# Side-chain replacements in a minibinder against an Lrp/AsnC regulator

The target is an Lrp/AsnC family transcriptional regulator from Butyricicoccus.

Target sequence: GFLMHRILQLLEQDARITPARIAKMLGMTEQEVKDSIRKYEQDDVILGYKAIVDWGKIKRDNVTALIEVRVRPQTGAGFDELAQRIYNHKQVVDMYLMSGSFDFTIIVNGRSLQEVSRFVSENLAPMENIISTSTHFVLKTYKNAGIAFNPIDEREDFRND

Starting binder: DIDEEARRRAREQLEAGNPNFELRLESKKGKVVTVYPYVEGEDAEEQAEQYVRFLLELYRAAQ

Predicted structure:
């Protein structure tokens, strides 16, 4: 019921929140919280945990491209099969089936333009079902997965309060 | 010659002063490959060449 969703909501806001703190907030035992989280993970309700990293701040080369893909007419199962071939590549960080004038949005990360280029030329462009690709390069990231990359809010000083 | 055509299109954009432009080629099978370069500064021509090479790789892979 509603209690099960509360654990997910708290973790979505702050993945580092402890089971002990969740237990206090929800009136549960710490063990009940741990068991619930484990079950969510086992059932693939919680799919994973990731840090949001601004590689530019540590001067690591990072190239991100947004690729719009049009495909030959497909059934729903056909779209799913094609998507599966594409997103299994480690360079693909996001992939969506789109409404509108193109079919897929694919977000690709690499260490260089050459790495991104190789991915697209080797893995997308040769596929018979793909009739067009349009590759756009991310010039600056402002926000990703709900996290601002250069928070303007002076609350960077929150830690100093 | 497709290589010459791609470079000509990029040169036209650089000469027009466009830092943000479109390069588009159509393969013999009717597939379309498009790249949107962004170039700036004194080495803009060298930057554009990297994108042209990318476009040509896509074109050849789409044959």
């Amino acid at each position: 019921g509603f209690l099960m969703h509360r654990i997910l909501q708290l973790l979505e806001q702050d993945a580092r929140i402890t089971p002990a703190r969740i237990a206090k907030m929800l009136g549960m035992t710490e063990q009940e919280v741990k068991d619930s989280i484990r079950k969510y993970e086992q059932d693939d309700v919680i799919l994973g945990y990731k840090a949001i990293v601004d590689w530019g701040k540590i001067k690591r080369d990072n190239v991100t491209a947004l690729i719009e893909v049009r495909v030959r007419p497909q059934t729903g199962a056909g779209f799913d099969e094609l998507a599966q071939r594409i997103y299994n590549h480690k360079q693909v960080v996001d992939m969506y089936l789109m409404s509108g004038s193109f079919d897929f949005t694919i977000i690709v990360n690499g260490r260089s333009l050459q790495e991104v280029s190789r991915f697209v030329s080797e893995n997308l462009a040769p596929m018979e079902n793909i009739i067009s690709t349009s590759t756009h390069f991310v010039l600056k990231t402002y926000k990703n997965a709900g996290i601002a990359f250069n928070p303007i809010d002076e609350r960077e000083d929150f830690r100093n309060d | 010659d497709i290589d010459e055509e791609a470079r000509r299109r990029a040169r036209e954009q650089l000469e027009a002063g466009n830092p943000n432009f479109e390069l588009r080629l159509e393969s013999k099978k009717g597939k379309v490959v498009t790249v949107y370069p962004y170039v700036e500064g004194e080495d803009a021509e060298e930057q554009a060449e990297q994108y042209v090479r990318f476009l040509l790789e896509l074109y050849r892979a789409a044959q």

All structures and effects on binding described here are computed, not measured.

## Round 1: Val32→Thr and Tyr36→Gly

Both positions lie on the binder's second strand. Val32 pairs backbones with target Ile131 and Thr133, while Tyr36 pairs with target Thr135 and leans against His136. With these replacements, predicted affinity falls below that of the starting design, which remains our reference.

The strand pairing survives, but the His136 contact goes, as does a hydrogen bond from binder Glu57 to target Ser117. Glycine's flexibility may unsettle the strand, though either replacement could contribute.

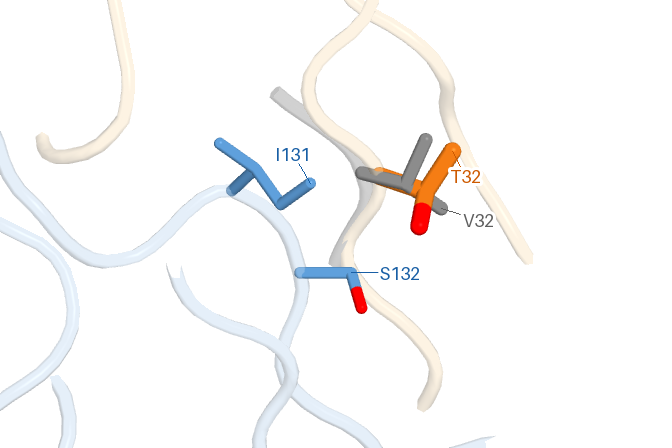
Val32→Thr beside target Ile131 and Ser132, with the old side chain gray, the new one orange and target residues blue. Throughout, dashed lines are the polar contacts of just the one model drawn; the discussion ignores those that don't recur across predictions.

## Round 2: Tyr36→Asn and Glu57→Ala

Tyr36 rests against target His136, and Glu57, on the binder's second helix, hydrogen-bonds to target Ser117. In this variant, predicted recognition of the target improves, and it becomes the reference.

Asn36 keeps the pairing and adds hydrogen bonds to target Ser134, His136 and the Thr135 backbone. Ala57 gives up its predecessor's bond, while binder Val35 and Phe54 gain hydrophobic contacts. A short amide plausibly suits this polar stretch of target strand, but the two replacements share the credit.

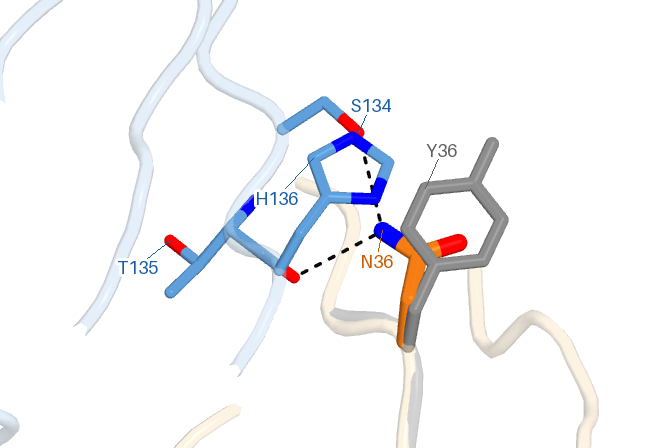
Tyr36→Asn with target Ser134, Thr135 and His136.

## Round 3: Val32→Thr and Tyr38→Arg

Val32 holds the target strand through its backbone, and Tyr38, in the following loop, lies against target Leu139. These replacements are expected to leave the complex about as strong as before, so neither is kept.

Thr32 pairs as valine does, and Arg38 still reaches Leu139, presumably through its aliphatic stem. A few contacts lapse elsewhere, including the hydrogen bond from binder Asn36 to target His136, at no evident net cost.

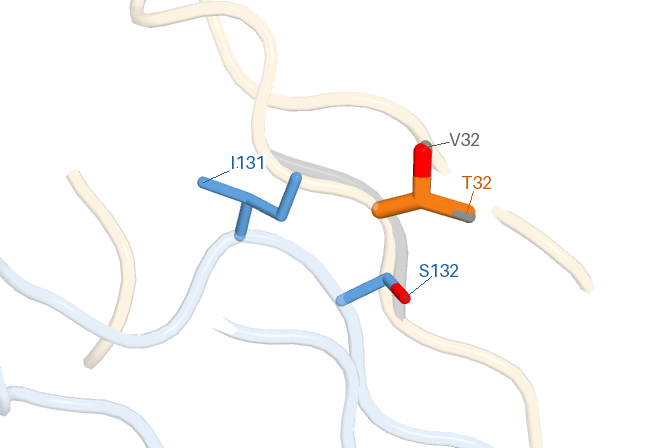
Val32→Thr next to target Ile131 and Ser132.

## Round 4: Val32→Tyr and Tyr51→Val

Val32 pairs with target Ile131 and Thr133, while Tyr51, on the second helix, sits against target Leu113 and Phe137. Together the replacements strongly disfavor predicted binding.

Tyr32 preserves the pairing, but Val51 has no lasting hold on the target, and binder Val35 loses target Phe137. Valine is probably too short to reach this hydrophobic patch.

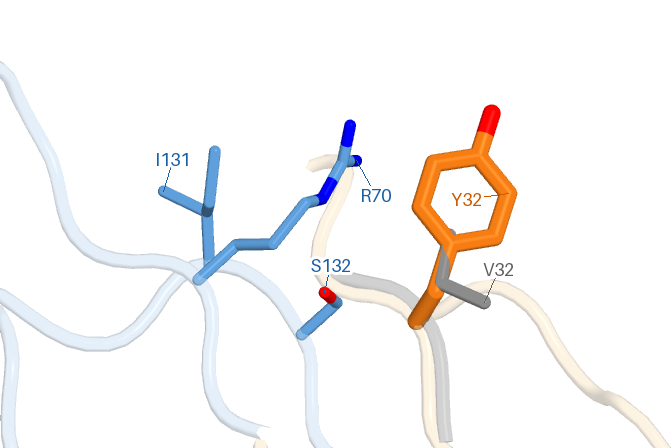
Val32→Tyr with target Arg70, Ile131 and Ser132.

## Round 5: Asn36→Tyr and Phe54→Trp

Asn36 bonds along the target strand. Phe54 projects from the second helix between target helix residues Leu113, Val116, Ser117 and Val120 and strand residues Thr135 and Phe137. This variant is predicted to be a far weaker binder than the reference.

Tyrosine forfeits asparagine's extra hydrogen bonds. Trp54 gains a bond to the target Ser117 backbone but loses Val116, suggesting that the larger ring seats less well. Both effects may count.

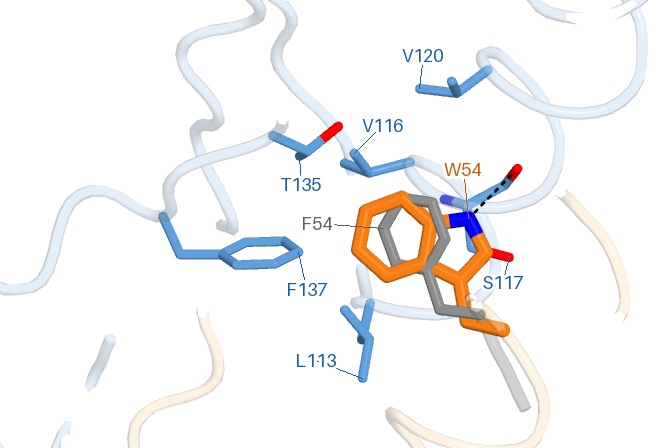
Phe54→Trp among target Leu113, Val116, Ser117, Val120, Thr135 and Phe137.

## Round 6: Phe54→Leu and Ala62→Ser

Phe54 bridges the target's helix and strand, whereas Ala62, near the binder's C terminus, only grazes target Ala125. The computed consequence is that binding worsens.

Leu54 retains just target Ser117 and Phe137, and Ser62 stays peripheral. The likelier cause is leucine, which is hydrophobic but lacks the ring's breadth.

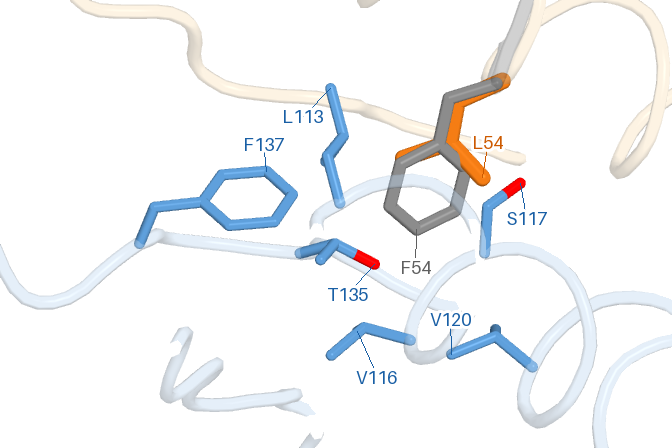
Phe54→Leu among target Leu113, Val116, Ser117, Val120, Thr135 and Phe137.

## Round 7: Asn36→Arg and Tyr38→Pro

Asn36 engages target Ser134 through His136, and Tyr38 meets target Leu139. Predicted affinity is greatly diminished relative to the reference.

The binder can no longer be placed reliably, so its contacts cannot be read. Arginine may be too long for asparagine's bonding pattern, and proline may distort the exit from the strand.

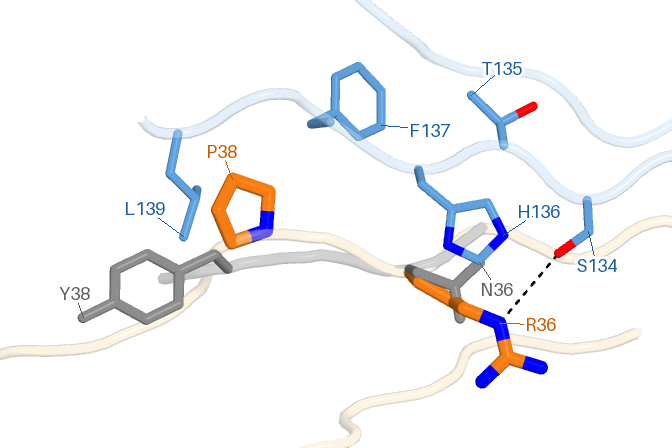
Asn36→Arg and Tyr38→Pro with target Ser134 through Phe137 and Leu139.

## Round 8: Gly30→Leu and Tyr51→Asn

Gly30, at the start of the second strand, brushes target Ile131, and Tyr51 covers target Leu113 and Phe137. Modelled recognition is far poorer than in the reference.

No trustworthy arrangement of the complex emerges. A small polar amide is probably a poor partner for that hydrophobic patch, although losing glycine's backbone freedom could also matter.

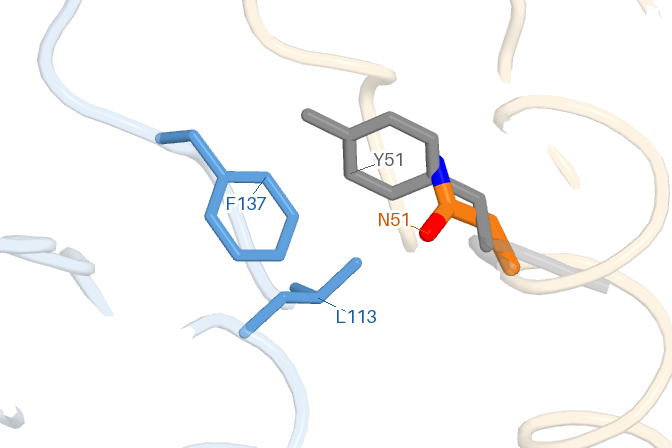
Tyr51→Asn, overlaid on the reference pose, with target Leu113 and Phe137.

## Round 9: Tyr38→Val and Tyr51→Val

Tyr38 contacts target Leu139, and Tyr51 contacts target Leu113 and Phe137. Replacing both is expected to weaken the complex severely.

Val38 still meets Leu139, but Val51 again makes no stable contact, and binder Phe54 loses target Val116. The resemblance to round 4 points to position 51 without isolating it.

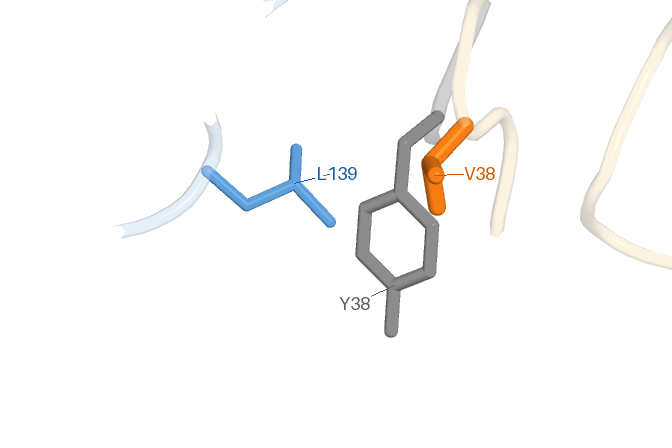
Tyr38→Val beside target Leu139.

## Round 10: Val33→Ile and Tyr51→Trp

Val33, on the pairing strand, just reaches target Thr133, while Tyr51 occupies the target's Leu113 and Phe137 patch. Within the modelled interface, these replacements heavily disfavor binding.

Ile33 remains marginal and Trp51 keeps both partners, so their own contacts do not explain the drop. Binder Val35 and Phe54 lose target Phe137 and Val116 respectively, hinting that the bulkier ring disturbs its neighbors.

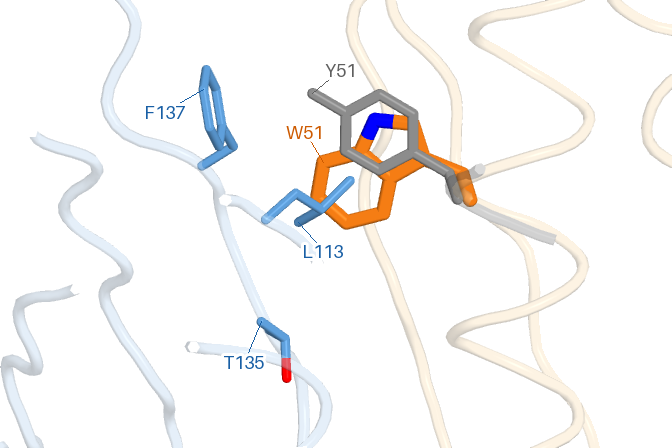
Tyr51→Trp with target Leu113, Thr135 and Phe137.

## Round 11: Lys31→Ile and Tyr51→Trp

Lys31, on the second strand, hydrogen-bonds to the backbone of target Ala125 and Met127 and lies along Ile131. Tyr51 meets target Leu113 and Phe137. This variant is a much weaker predicted binder than the reference.

Its position on the target is uncertain. Isoleucine's side chain cannot donate hydrogen bonds, which may compound any cost of tryptophan.

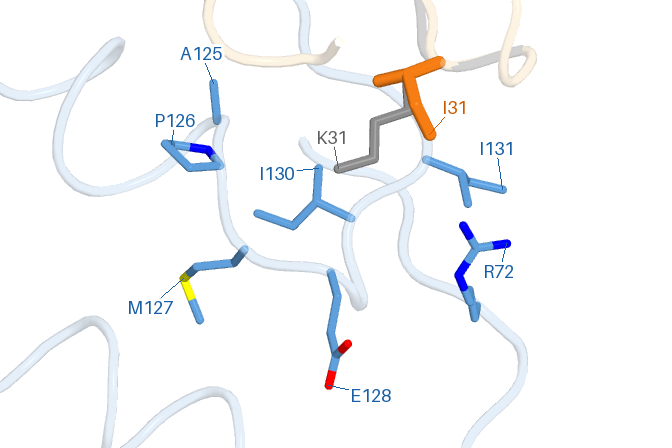
Lys31→Ile near target Ala125 through Glu128, Ile130 and Ile131.

## Round 12: Lys31→Phe and Tyr51→Trp

Here too the starting contacts are those of Lys31 with the target backbone and Tyr51 with the hydrophobic patch. As a result of the replacements, computed binding worsens sharply.

Again there is no dependable pose. An aromatic ring cannot supply lysine's bonds either, but with Trp51 present the cost at position 31 cannot be separated out.

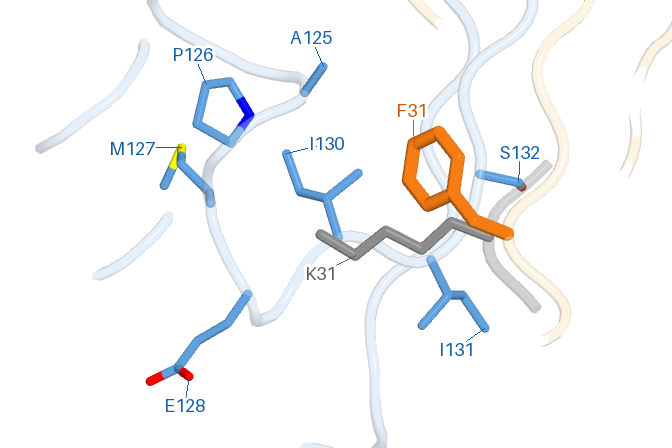
Lys31→Phe near target Ala125 through Glu128 and Ile130 through Ser132.

## Round 13: Lys29→Tyr and Val33→Glu

In the reference, loop residue Lys29 has no persistent target contact, and Val33 only skims target Thr133. Predicted affinity drops far below that of the reference.

The complex cannot be modelled with confidence, and such sparse original contacts do not explain why. Perhaps a charge at position 33 destabilizes the binder's own strand.

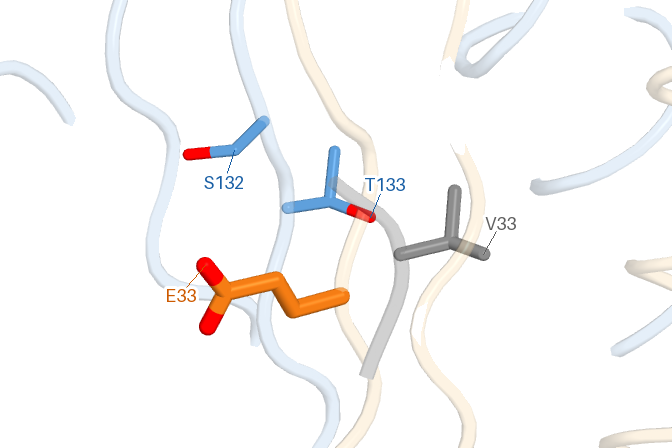
Val33→Glu with target Ser132 and Thr133.

## Round 14: Leu58→Met and Ala61→Gly

On the second helix, Leu58 touches target Val120 and Ser121, and Ala61 touches target Ser121 and Pro126. Predicted recognition improves, and both replacements enter the reference.

Met58 keeps leucine's partners and extends to target Ala125 and Thr133, while Gly61 makes only glancing contact. Methionine's flexibility may help, or removing the methyl at 61 may let the helix settle better.

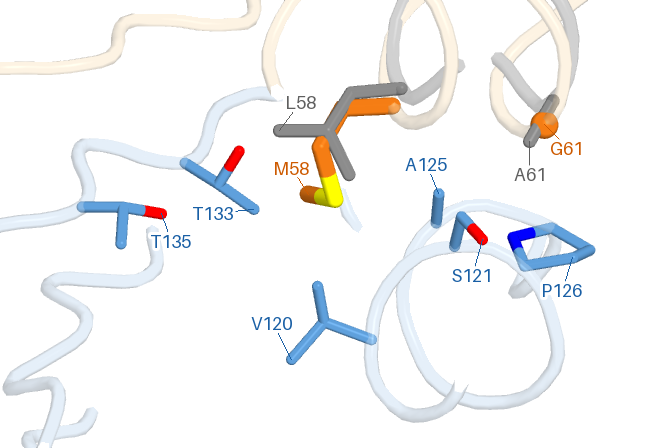
Leu58→Met and Ala61→Gly with target Val120, Ser121, Ala125, Pro126, Thr133 and Thr135.

## Round 15: Gln50→Glu and Met58→Val

Gln50, on the same helix, lies at the fringe of target Leu113 and Gln114. Met58 contacts target Val120, Ser121, Ala125 and Thr133. These replacements are expected to strengthen the complex, and both are carried forward.

Glu50 stays peripheral and Val58 keeps only Val120 and Ser121, so methionine's reach appears dispensable. Binder Lys31 gains a bond to the target Ile130 backbone, possibly through a small shift in seating. The replaced residues' own contacts do not account for the gain.

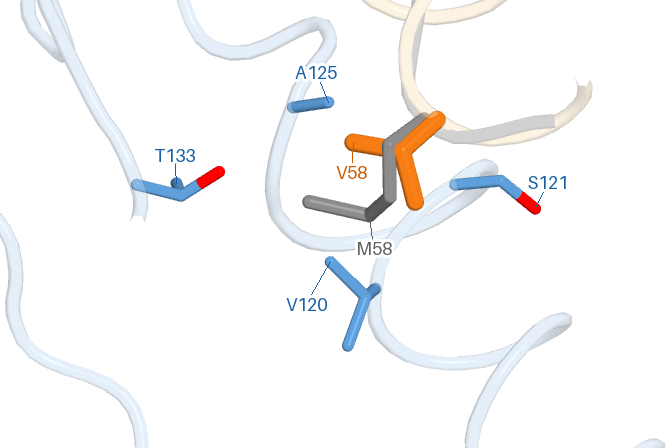
Met58→Val with target Val120, Ser121, Ala125 and Thr133.

## Round 16: Lys31→Leu and Val33→Tyr

Lys31 now bonds to the backbone of target Ala125, Met127 and Ile130, while Val33 scarcely meets target Thr133. This pair of replacements disfavors predicted binding.

Leu31 retains contact with target Ile131 but loses those bonds, and Tyr33 adds little. With Tyr51 intact this time, the result supports a role for lysine's amino group, though Tyr33 may carry its own cost.

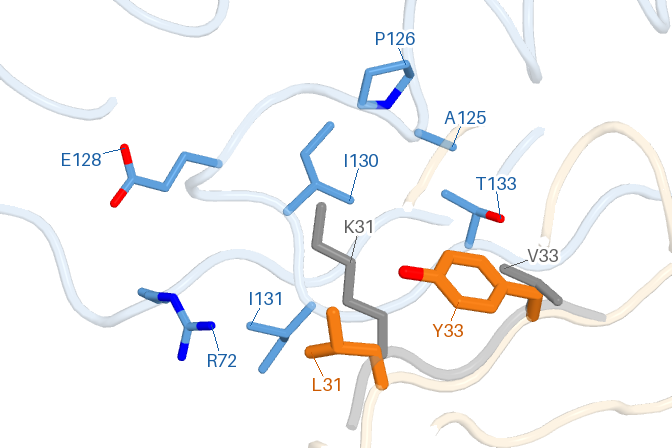
Lys31→Leu and Val33→Tyr near target Ala125, Ile130, Ile131 and Thr133.

## Round 17: Ala57→Arg and Ala62→Ser

These helical alanines make only light contact, Ala57 with target Ser117 and Ser121 and Ala62 with target Ala125. On replacing them, modelled binding worsens.

Arg57 hydrogen-bonds to Ser117 and lies against both target serines, and Ser62 closes on Ala125. Added contacts do not explain a loss, though immobilizing and desolvating polar groups may cost more than it returns.

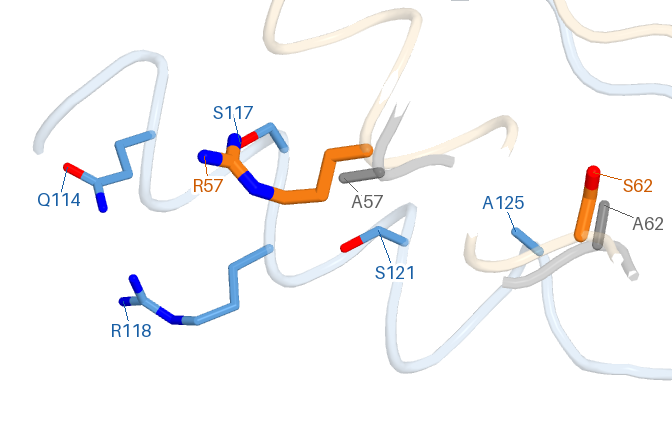
Ala57→Arg and Ala62→Ser with target Gln114, Ser117, Arg118, Ser121 and Ala125.

## Round 18: Tyr38→Leu and Phe54→Thr

Tyr38 rests on target Leu139, and Phe54 fills the space between the target's helix and strand. Predicted affinity is much lower than in the reference.

The binder's placement is too uncertain to interpret. Small, polar threonine probably leaves that space unfilled, although Leu38 may contribute.

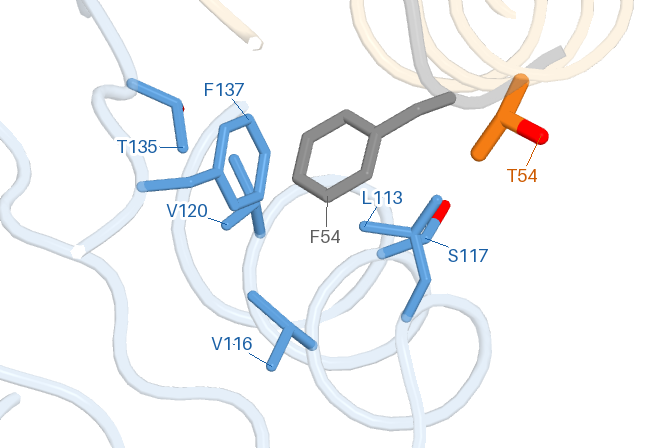
Phe54→Thr, overlaid on the reference pose, with target Leu113, Val116, Ser117, Val120, Thr135 and Phe137.

## The final design and what the predictions favor

The best design comes from round 15 and carries Tyr36→Asn, Gln50→Glu, Glu57→Ala, Leu58→Val and Ala61→Gly. It is predicted to bind far better than the start, with a confidently modelled interface.

Final binder: DIDEEARRRAREQLEAGNPNFELRLESKKGKVVTVNPYVEGEDAEEQAEEYVRFLLAVYRGAQ

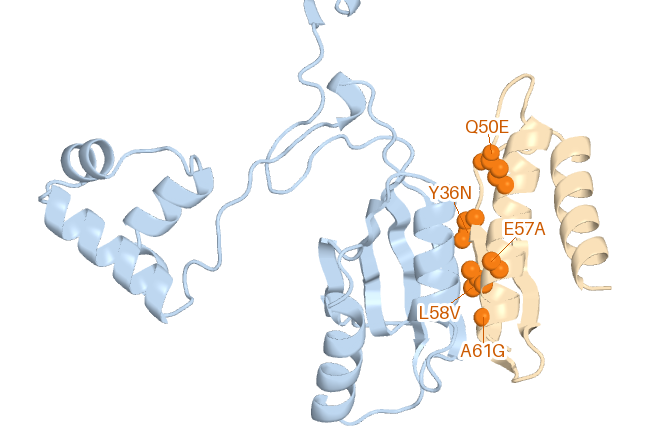
The whole final complex, with the target pale blue, the binder pale orange and side chains that differ from the start as orange spheres.

The predictions favor a binder strand that pairs with target Ile131, Thr133 and Thr135 through positions 32, 34 and 36. Side-chain preferences are inferences, since every replacement comes paired with another. Lysine suits position 31, donating hydrogen bonds to the target backbone, and asparagine suits 36, beside target Ser134 and His136. Binder Val35 touches target Phe137, and several side chains at 38 can reach target Leu139.

On the binder's helix, the predictions favor Tyr51 and Phe54 over the hydrophobic surface around target Leu113 and Phe137, a compact valine at 58, and small residues at 57 and 61. They argue against shrinking either aromatic residue or enlarging it to tryptophan, and against hydrophobic replacements at 31. More tentatively, they discourage changing Val33, or placing glycine or a bulky residue at 36, proline at 38 or arginine at 57.